# Nanobody mutations at the interface with an Algoriphagus acyl carrier protein

Target, acyl carrier protein from Algoriphagus: MDDTVQTTKEKILETIIGILKKQKRFKDFEITGKTHLDRDLKMNAVEIAKFARGMEVSFGIQITSNTMVFLRDMESLVFYIDTQIFKKITQV

Starting nanobody (both chains are numbered sequentially): QVQLQESGGGLVQAGGSLRLSCTASGRSISDFTMGWFRQAPGKDREFVAAIDRSGSRTDNAGSVKGRFTISRDNAKNTVYLQMNSLKPEDTAVYYCAALEVRISGGFNPTVYWGQGTQVTVSS

The two are predicted to dock like this:
Amino acid sequence: MDDTVQTTKEKILETIIGILKKQKRFKDFEITGKTHLDRDLKMNAVEIAKFARGMEVSFGIQITSNTMVFLRDMESLVFYIDTQIFKKITQV
Amino acid sequence: QVQLQESGGGLVQAGGSLRLSCTASGRSISDFTMGWFRQAPGKDREFVAAIDRSGSRTDNAGSVKGRFTISRDNAKNTVYLQMNSLKPEDTAVYYCAALEVRISGGFNPTVYWGQGTQVTVSS
């Protein structure tokens, strides 16, 4: 069965983990929905910017630097992305 | 796929409260980030609130923050919007929405919409 039947949460989470793991330092990290960007991954500003840019490209949304400062874990990012998608699709 | 049906709309005096319900069929709402949107006459549809799949995280539009609360009961396949301190400017058709994102062959978001329920707030 292909990935068209997976839930939105699982798909977005898998995608953002993949984006993050394109950065060599994170390739072998165990990353889950509960993983924190600061506490667990200790990401610096450059790593955060690369991650945010990857998510913007993949999901067609805008992610400000202030947004990344307030987001604590991967599940919060998933919800933020979902909410931005909701808002973007309805702006017609 | 999923079908959404709103209920609980009606006429209410300013300062009053209403609770909207949105019951889903066809699929479990546990698969979706759920939201409420509204559309006033002559205006674009606007975001009201969203809740994640577990119910642990919510987001509200600034215009309703502190007055409206989104919640979900996955066992009843229902999402709610508690609307307090209602104002005439809250008058609109309120729509329930479910977001699905598919990532087969690219990013493919789909929103499933309910039919809407009218909320009218008199002064």

All structures here are computer models, and the effects on binding are predicted from them rather than measured.

## Round 1: Asp31Glu/Ile51Leu/Arg53Asp/Ala98Pro

Asp31Glu/Ile51Leu/Arg53Asp/Ala98Pro weakens the modelled interaction relative to the starting design. The variant cannot be placed reliably. Binder Arg53 originally contacts target Thr8 and Lys9 and forms a salt bridge with Asp82, while the other three residues only graze the target. Charge reversal beside Asp82 is a plausible cause, but is not tested alone.

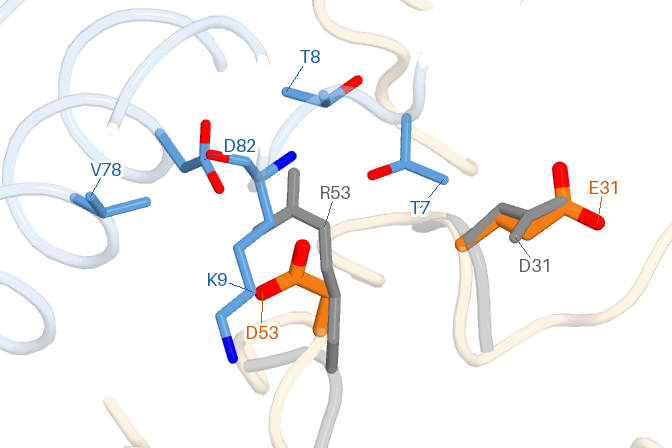
Arg53Asp and Asp31Glu overlaid on the earlier pose near target Thr8, Lys9 and Asp82, with old side chains gray, new ones orange and target residues blue. Throughout, dashed lines are the polar contacts of just the one model drawn; some don't hold up in repeat predictions, and the text doesn't count them.

## Round 2: Asp59Asn

With Asp59Asn, the modelled interaction gets weaker. In CDR2, Asp59 lies against target Phe79 and Thr83 and pairs with Lys87. No dependable pose emerges, but asparagine is similar in size and neutral, which suggests that the charge matters.

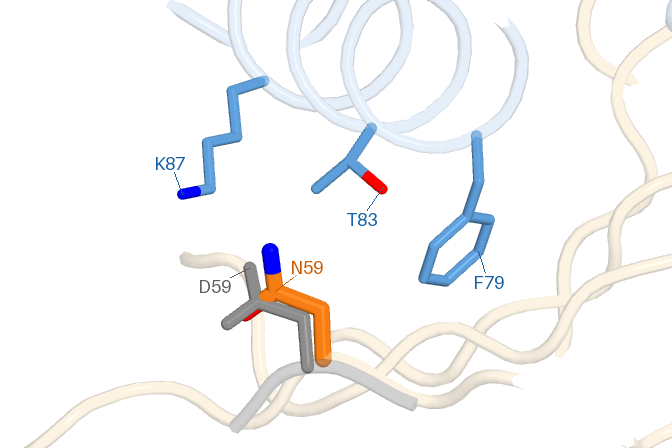
Asp59Asn beside target Phe79, Thr83 and Lys87.

## Round 3: Ala50Lys

Ala50Lys makes the modelled interaction much weaker. The binder's alanine sits against target Phe79, where a long, charged side chain probably lacks both room and solvation. The variant's own contacts are uncertain.

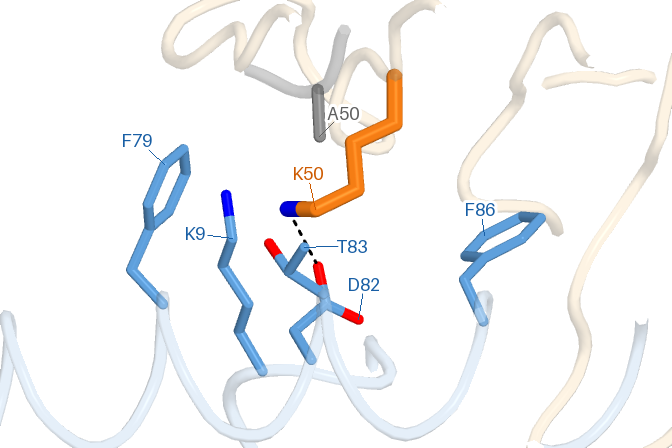
Ala50Lys with target Phe79, Asp82, Thr83 and Phe86.

## Round 4: Asp31Gly/Leu99Phe/Ile103Asn/Ser104Glu

The modelled interaction weakens sharply with Asp31Gly/Leu99Phe/Ile103Asn/Ser104Glu. In the starting CDR3, Leu99 meets target Asp82, Ile85 and Phe86, and Ile103 meets Lys11 and Ile12. Added bulk at 99 or polarity at 103 could spoil this packing, although the mutations come together and yield no trustworthy pose.

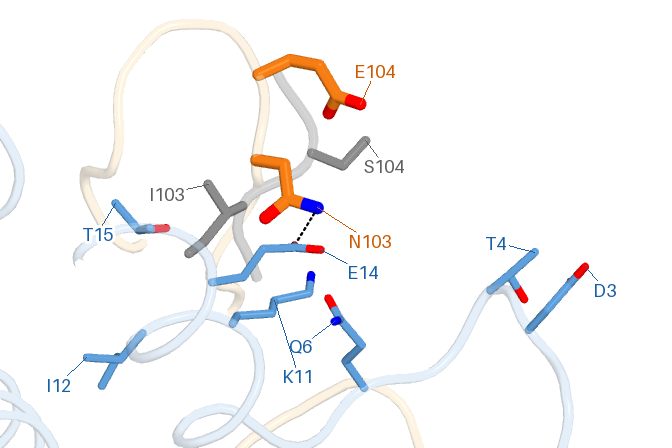
Ile103Asn and Ser104Glu near target Asp3, Lys11 and Ile12.

## Round 5: Ser104Asp

Ser104Asp strengthens the modelled interaction, and the variant replaces the starting design as the running best. Neither side chain at this CDR3 position touches the target consistently, so the contacts do not explain the gain.

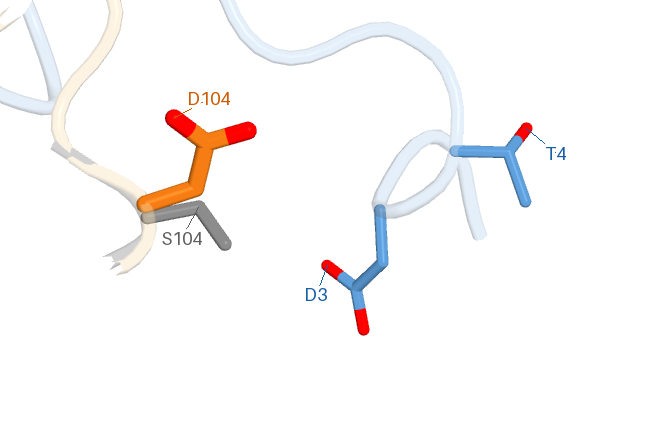
Ser104Asp with target Asp3 and Thr4.

## Round 6: Val101Ile

Val101Ile leaves the modelled interaction essentially unchanged and is not kept. Like valine, the binder's isoleucine touches target Thr8 and Ile12 and hydrogen bonds to Thr8 through its backbone. It also reaches Ile85, with no evident benefit.

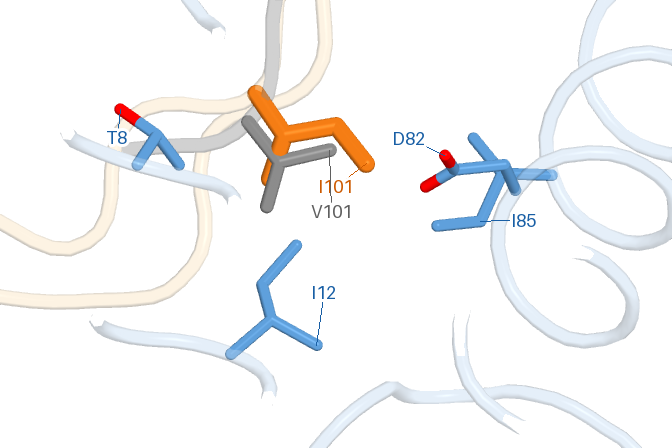
Val101Ile among target Thr8, Ile12 and Ile85.

## Round 7: Ala97Asn

A much weaker modelled interaction follows from Ala97Asn. Binder Ala97 rests against target Phe86, and a larger, polar amide presumably fits poorly beside that ring. The variant has no well-defined pose to confirm this.

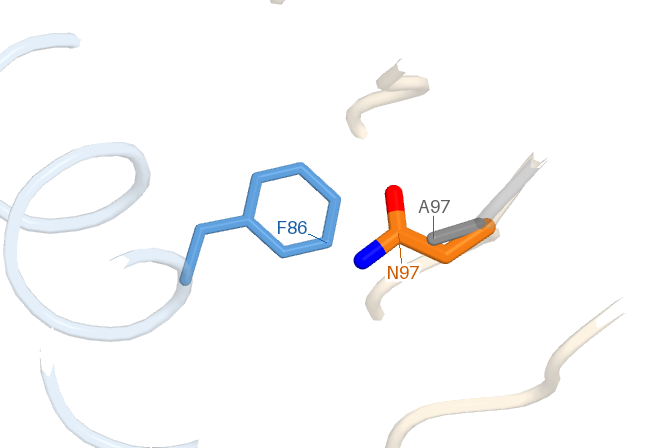
Ala97Asn overlaid on the earlier pose beside target Phe86.

## Round 8: Val101Ile/Arg102Ile/Phe107Leu/Pro109Tyr

Val101Ile/Arg102Ile/Phe107Leu/Pro109Tyr makes the modelled interaction much stronger, and all four mutations join Ser104Asp in the running best. Binder Tyr109 keeps proline's contact with target Ile85, gives up Ile89 and hydrogen bonds to the backbone of Phe59. Binder Ile101 trades target Thr8 for Ile85 while retaining Ile12. Binder Leu107 keeps target Phe59 but loses Ile85, and position 102 still has no stable contact.

Elsewhere, binder Asp31 gains packing and hydrogen bonds with target Thr8, while binder Arg53 and Val111 lose target Lys9 and Phe86, respectively. This round cannot assign the gain to any one mutation.

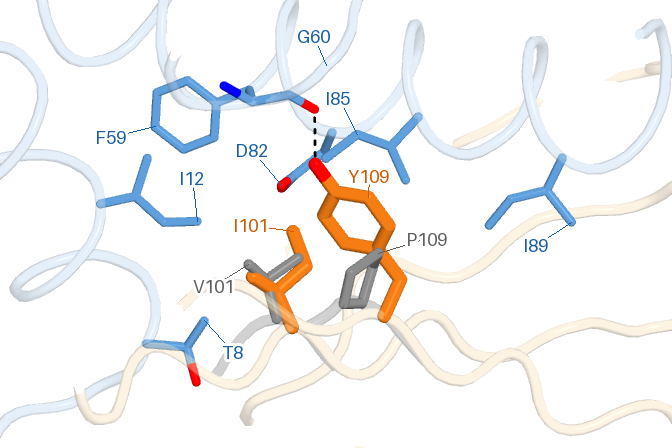
Val101Ile and Pro109Tyr with target Thr8, Ile12, Phe59, Ile85 and Ile89.

## Round 9: Ile103Val

The modelled interaction gets weaker with Ile103Val. The shorter binder side chain still touches target Lys11 but no longer reaches Ile12, and binder Asp31 loses its hold on target Thr8. Hydrophobic reach toward Ile12 appears useful.

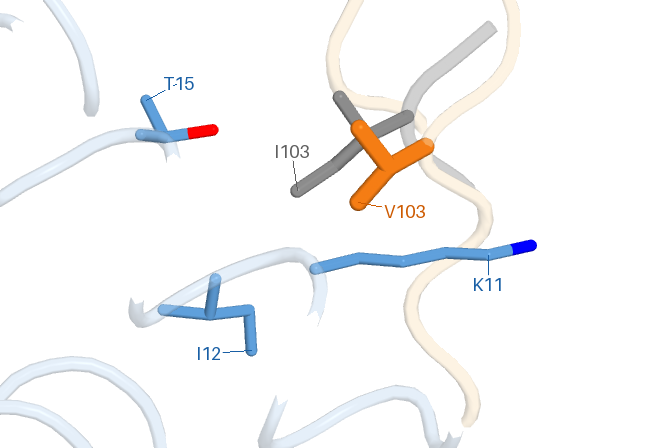
Ile103Val near target Lys11, Ile12 and Thr15.

## Round 10: Tyr109Asn

Tyr109Asn greatly weakens the modelled interaction. Asparagine touches target Ile85 and Ile89 but lacks the hydrogen bond to the Phe59 backbone. Binder Val111 regains target Phe86, while binder Asp31 parts from target Thr8. Losing either tyrosine's ring or its hydroxyl could be responsible.

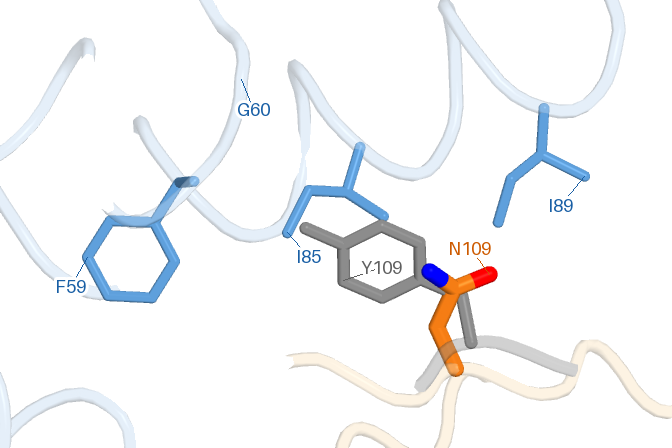
Tyr109Asn beside target Phe59, Ile85 and Ile89.

## Round 11: Tyr109Phe

After Tyr109Phe, the modelled interaction is about as strong as before, and the running best keeps tyrosine. Phenylalanine forfeits the hydrogen bond but lies against target Phe59, Ile85 and Ile89, suggesting that the ring matters more than the hydroxyl. Other shifts may contribute: binder Asp104 gains a salt bridge to target Lys11 and binder Val111 reaches target Phe86, while binder Ala50 and Ile101 lose target Phe86 and Ile85, respectively.

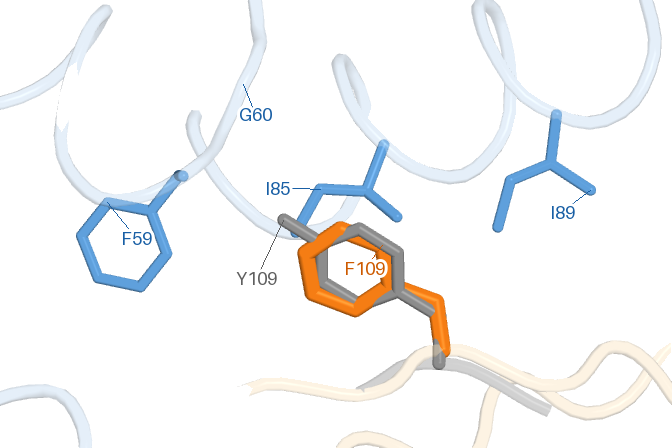
Tyr109Phe with target Phe59, Ile85 and Ile89.

## Round 12: Asp31Trp

Asp31Trp gives a far weaker modelled interaction. In CDR1, Asp31 hydrogen bonds to the side chain and backbone of target Thr8, whereas tryptophan touches Val5 instead. Binder Arg53 also loses Thr8, and binder Tyr109 loses its bond to target Phe59. The bulky indole seems a poor substitute for a compact hydrogen-bond acceptor.

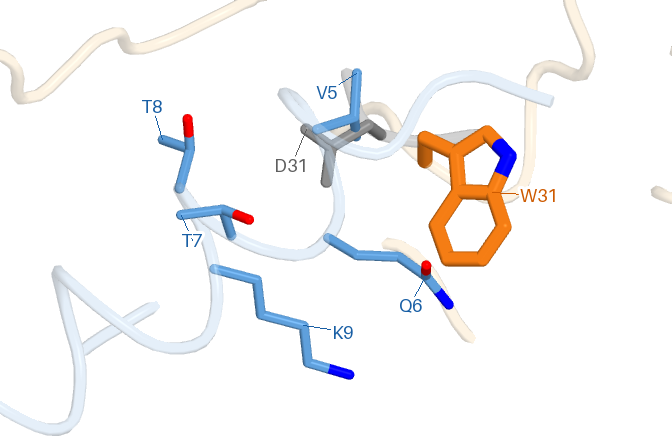
Asp31Trp near target Val5 and Thr8.

## Round 13: Leu107Phe

The modelled interaction gets stronger with Leu107Phe, a reversion that is carried into the running best. The binder's restored ring spans target Phe59 and Ile85, where leucine reaches only Phe59. Binder Phe47 gains target Phe86, and binder Ile101 shifts from target Ile85 to Thr8. Broader hydrophobic packing apparently outweighs the loss of the hydrogen bond between binder Tyr109 and target Phe59.

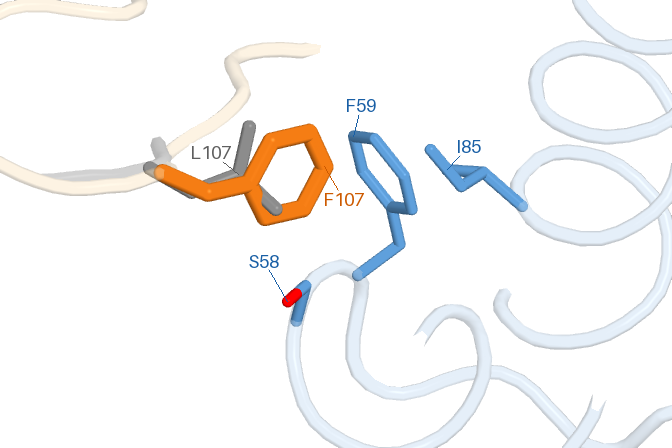
Leu107Phe beside target Ser58, Phe59 and Ile85.

## Round 14: Asp52Ser

Asp52Ser weakens the modelled interaction. Both side chains touch target Phe79, but binder Arg53 loses target Thr8, and binder Arg57 loses its salt bridge to target Glu75. The aspartate may help position these CDR2 arginines.

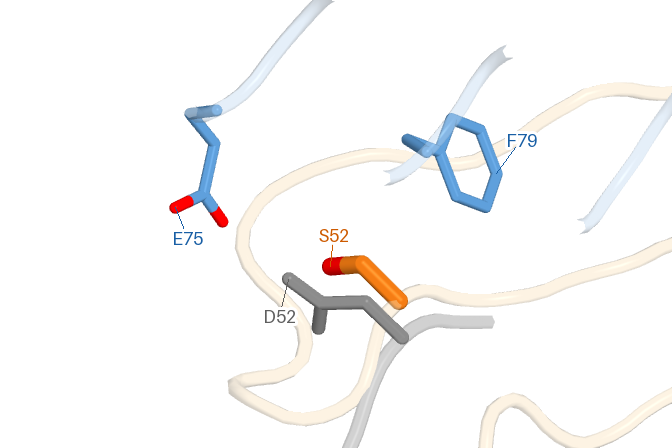
Asp52Ser with target Glu75 and Phe79.

## Round 15: Gly35Val

With Gly35Val, the modelled interaction becomes much weaker. Binder Gly35 only brushes target Phe86; valine makes no lasting contact, and the nanobody sits differently on the target. The original arrangement probably has no space for a branched side chain here.

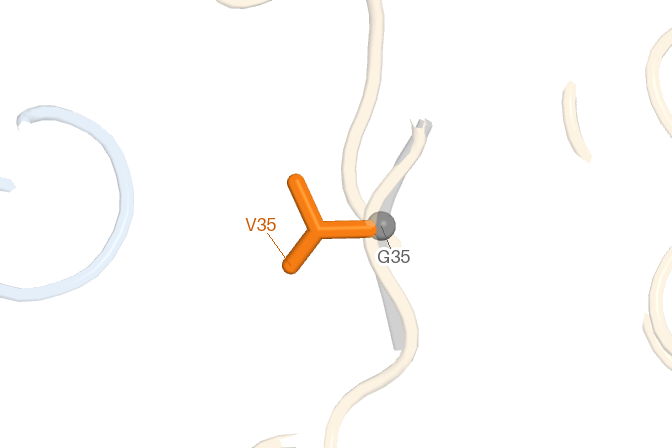
Gly35Val with the old binder overlaid on the new pose and no target residue near enough to draw.

## Round 16: Tyr109Ile

Tyr109Ile markedly weakens the modelled interaction. In the running best, Tyr109 touches target Ile85 and Ile89, whereas isoleucine reaches only Ile85. Binder Thr33, Phe47 and Ile101 also lose target Phe79, Phe86 and Thr8, respectively. Alongside the asparagine and phenylalanine variants, this points to a preference for an aromatic ring over hydrophobicity alone.

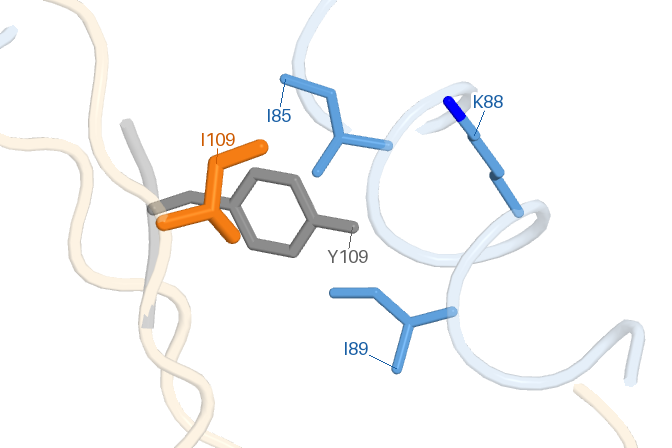
Tyr109Ile near target Ile85, Lys88 and Ile89.

## Final design: Val101Ile/Arg102Ile/Ser104Asp/Pro109Tyr

The overall best design comes from round 13, and its modelled interaction is much stronger than that of the starting nanobody.

Final sequence: QVQLQESGGGLVQAGGSLRLSCTASGRSISDFTMGWFRQAPGKDREFVAAIDRSGSRTDNAGSVKGRFTISRDNAKNTVYLQMNSLKPEDTAVYYCAALEIIIDGGFNYTVYWGQGTQVTVSS

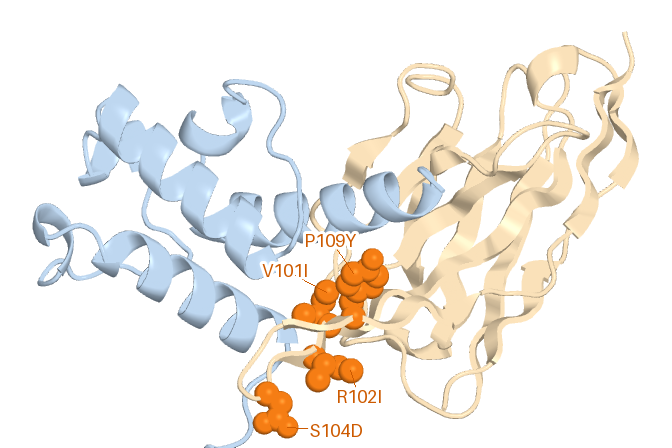
The final complex, with the target pale blue, the binder pale orange and side chains that differ from the start as orange spheres.

## What the predictions favor

The predictions favor a binder that covers the target's hydrophobic helical surface with CDR3. Phenylalanine at 107 and tyrosine or phenylalanine at 109 suit target Phe59, Ile85 and Ile89. Aliphatic residues complete the cover: binder Leu99 meets target Ile85 and Phe86, and binder Ile101 and Ile103 reach target Ile12. Framework Phe37, Phe47 and Trp113 add packing but are not varied. Aspartate is preferred to serine at 104 for unclear reasons, and the contribution of Ile102 is never isolated.

Polar partners are favored around this patch. Binder Asp31 hydrogen bonds to target Thr8, and salt bridges join binder Arg53 to target Asp82, Arg57 to target Asp73 and Glu75, and Asp59 to target Lys87. Binder Asp52 may support the arginines.

The predictions argue against enlarging binder Gly35, Ala50 or Ala97, which face target Phe79 or Phe86. They also disfavor a bulky residue at 31, removing the charge at 52 or 59, shortening Ile103, and giving up either aromatic ring at 107 or 109.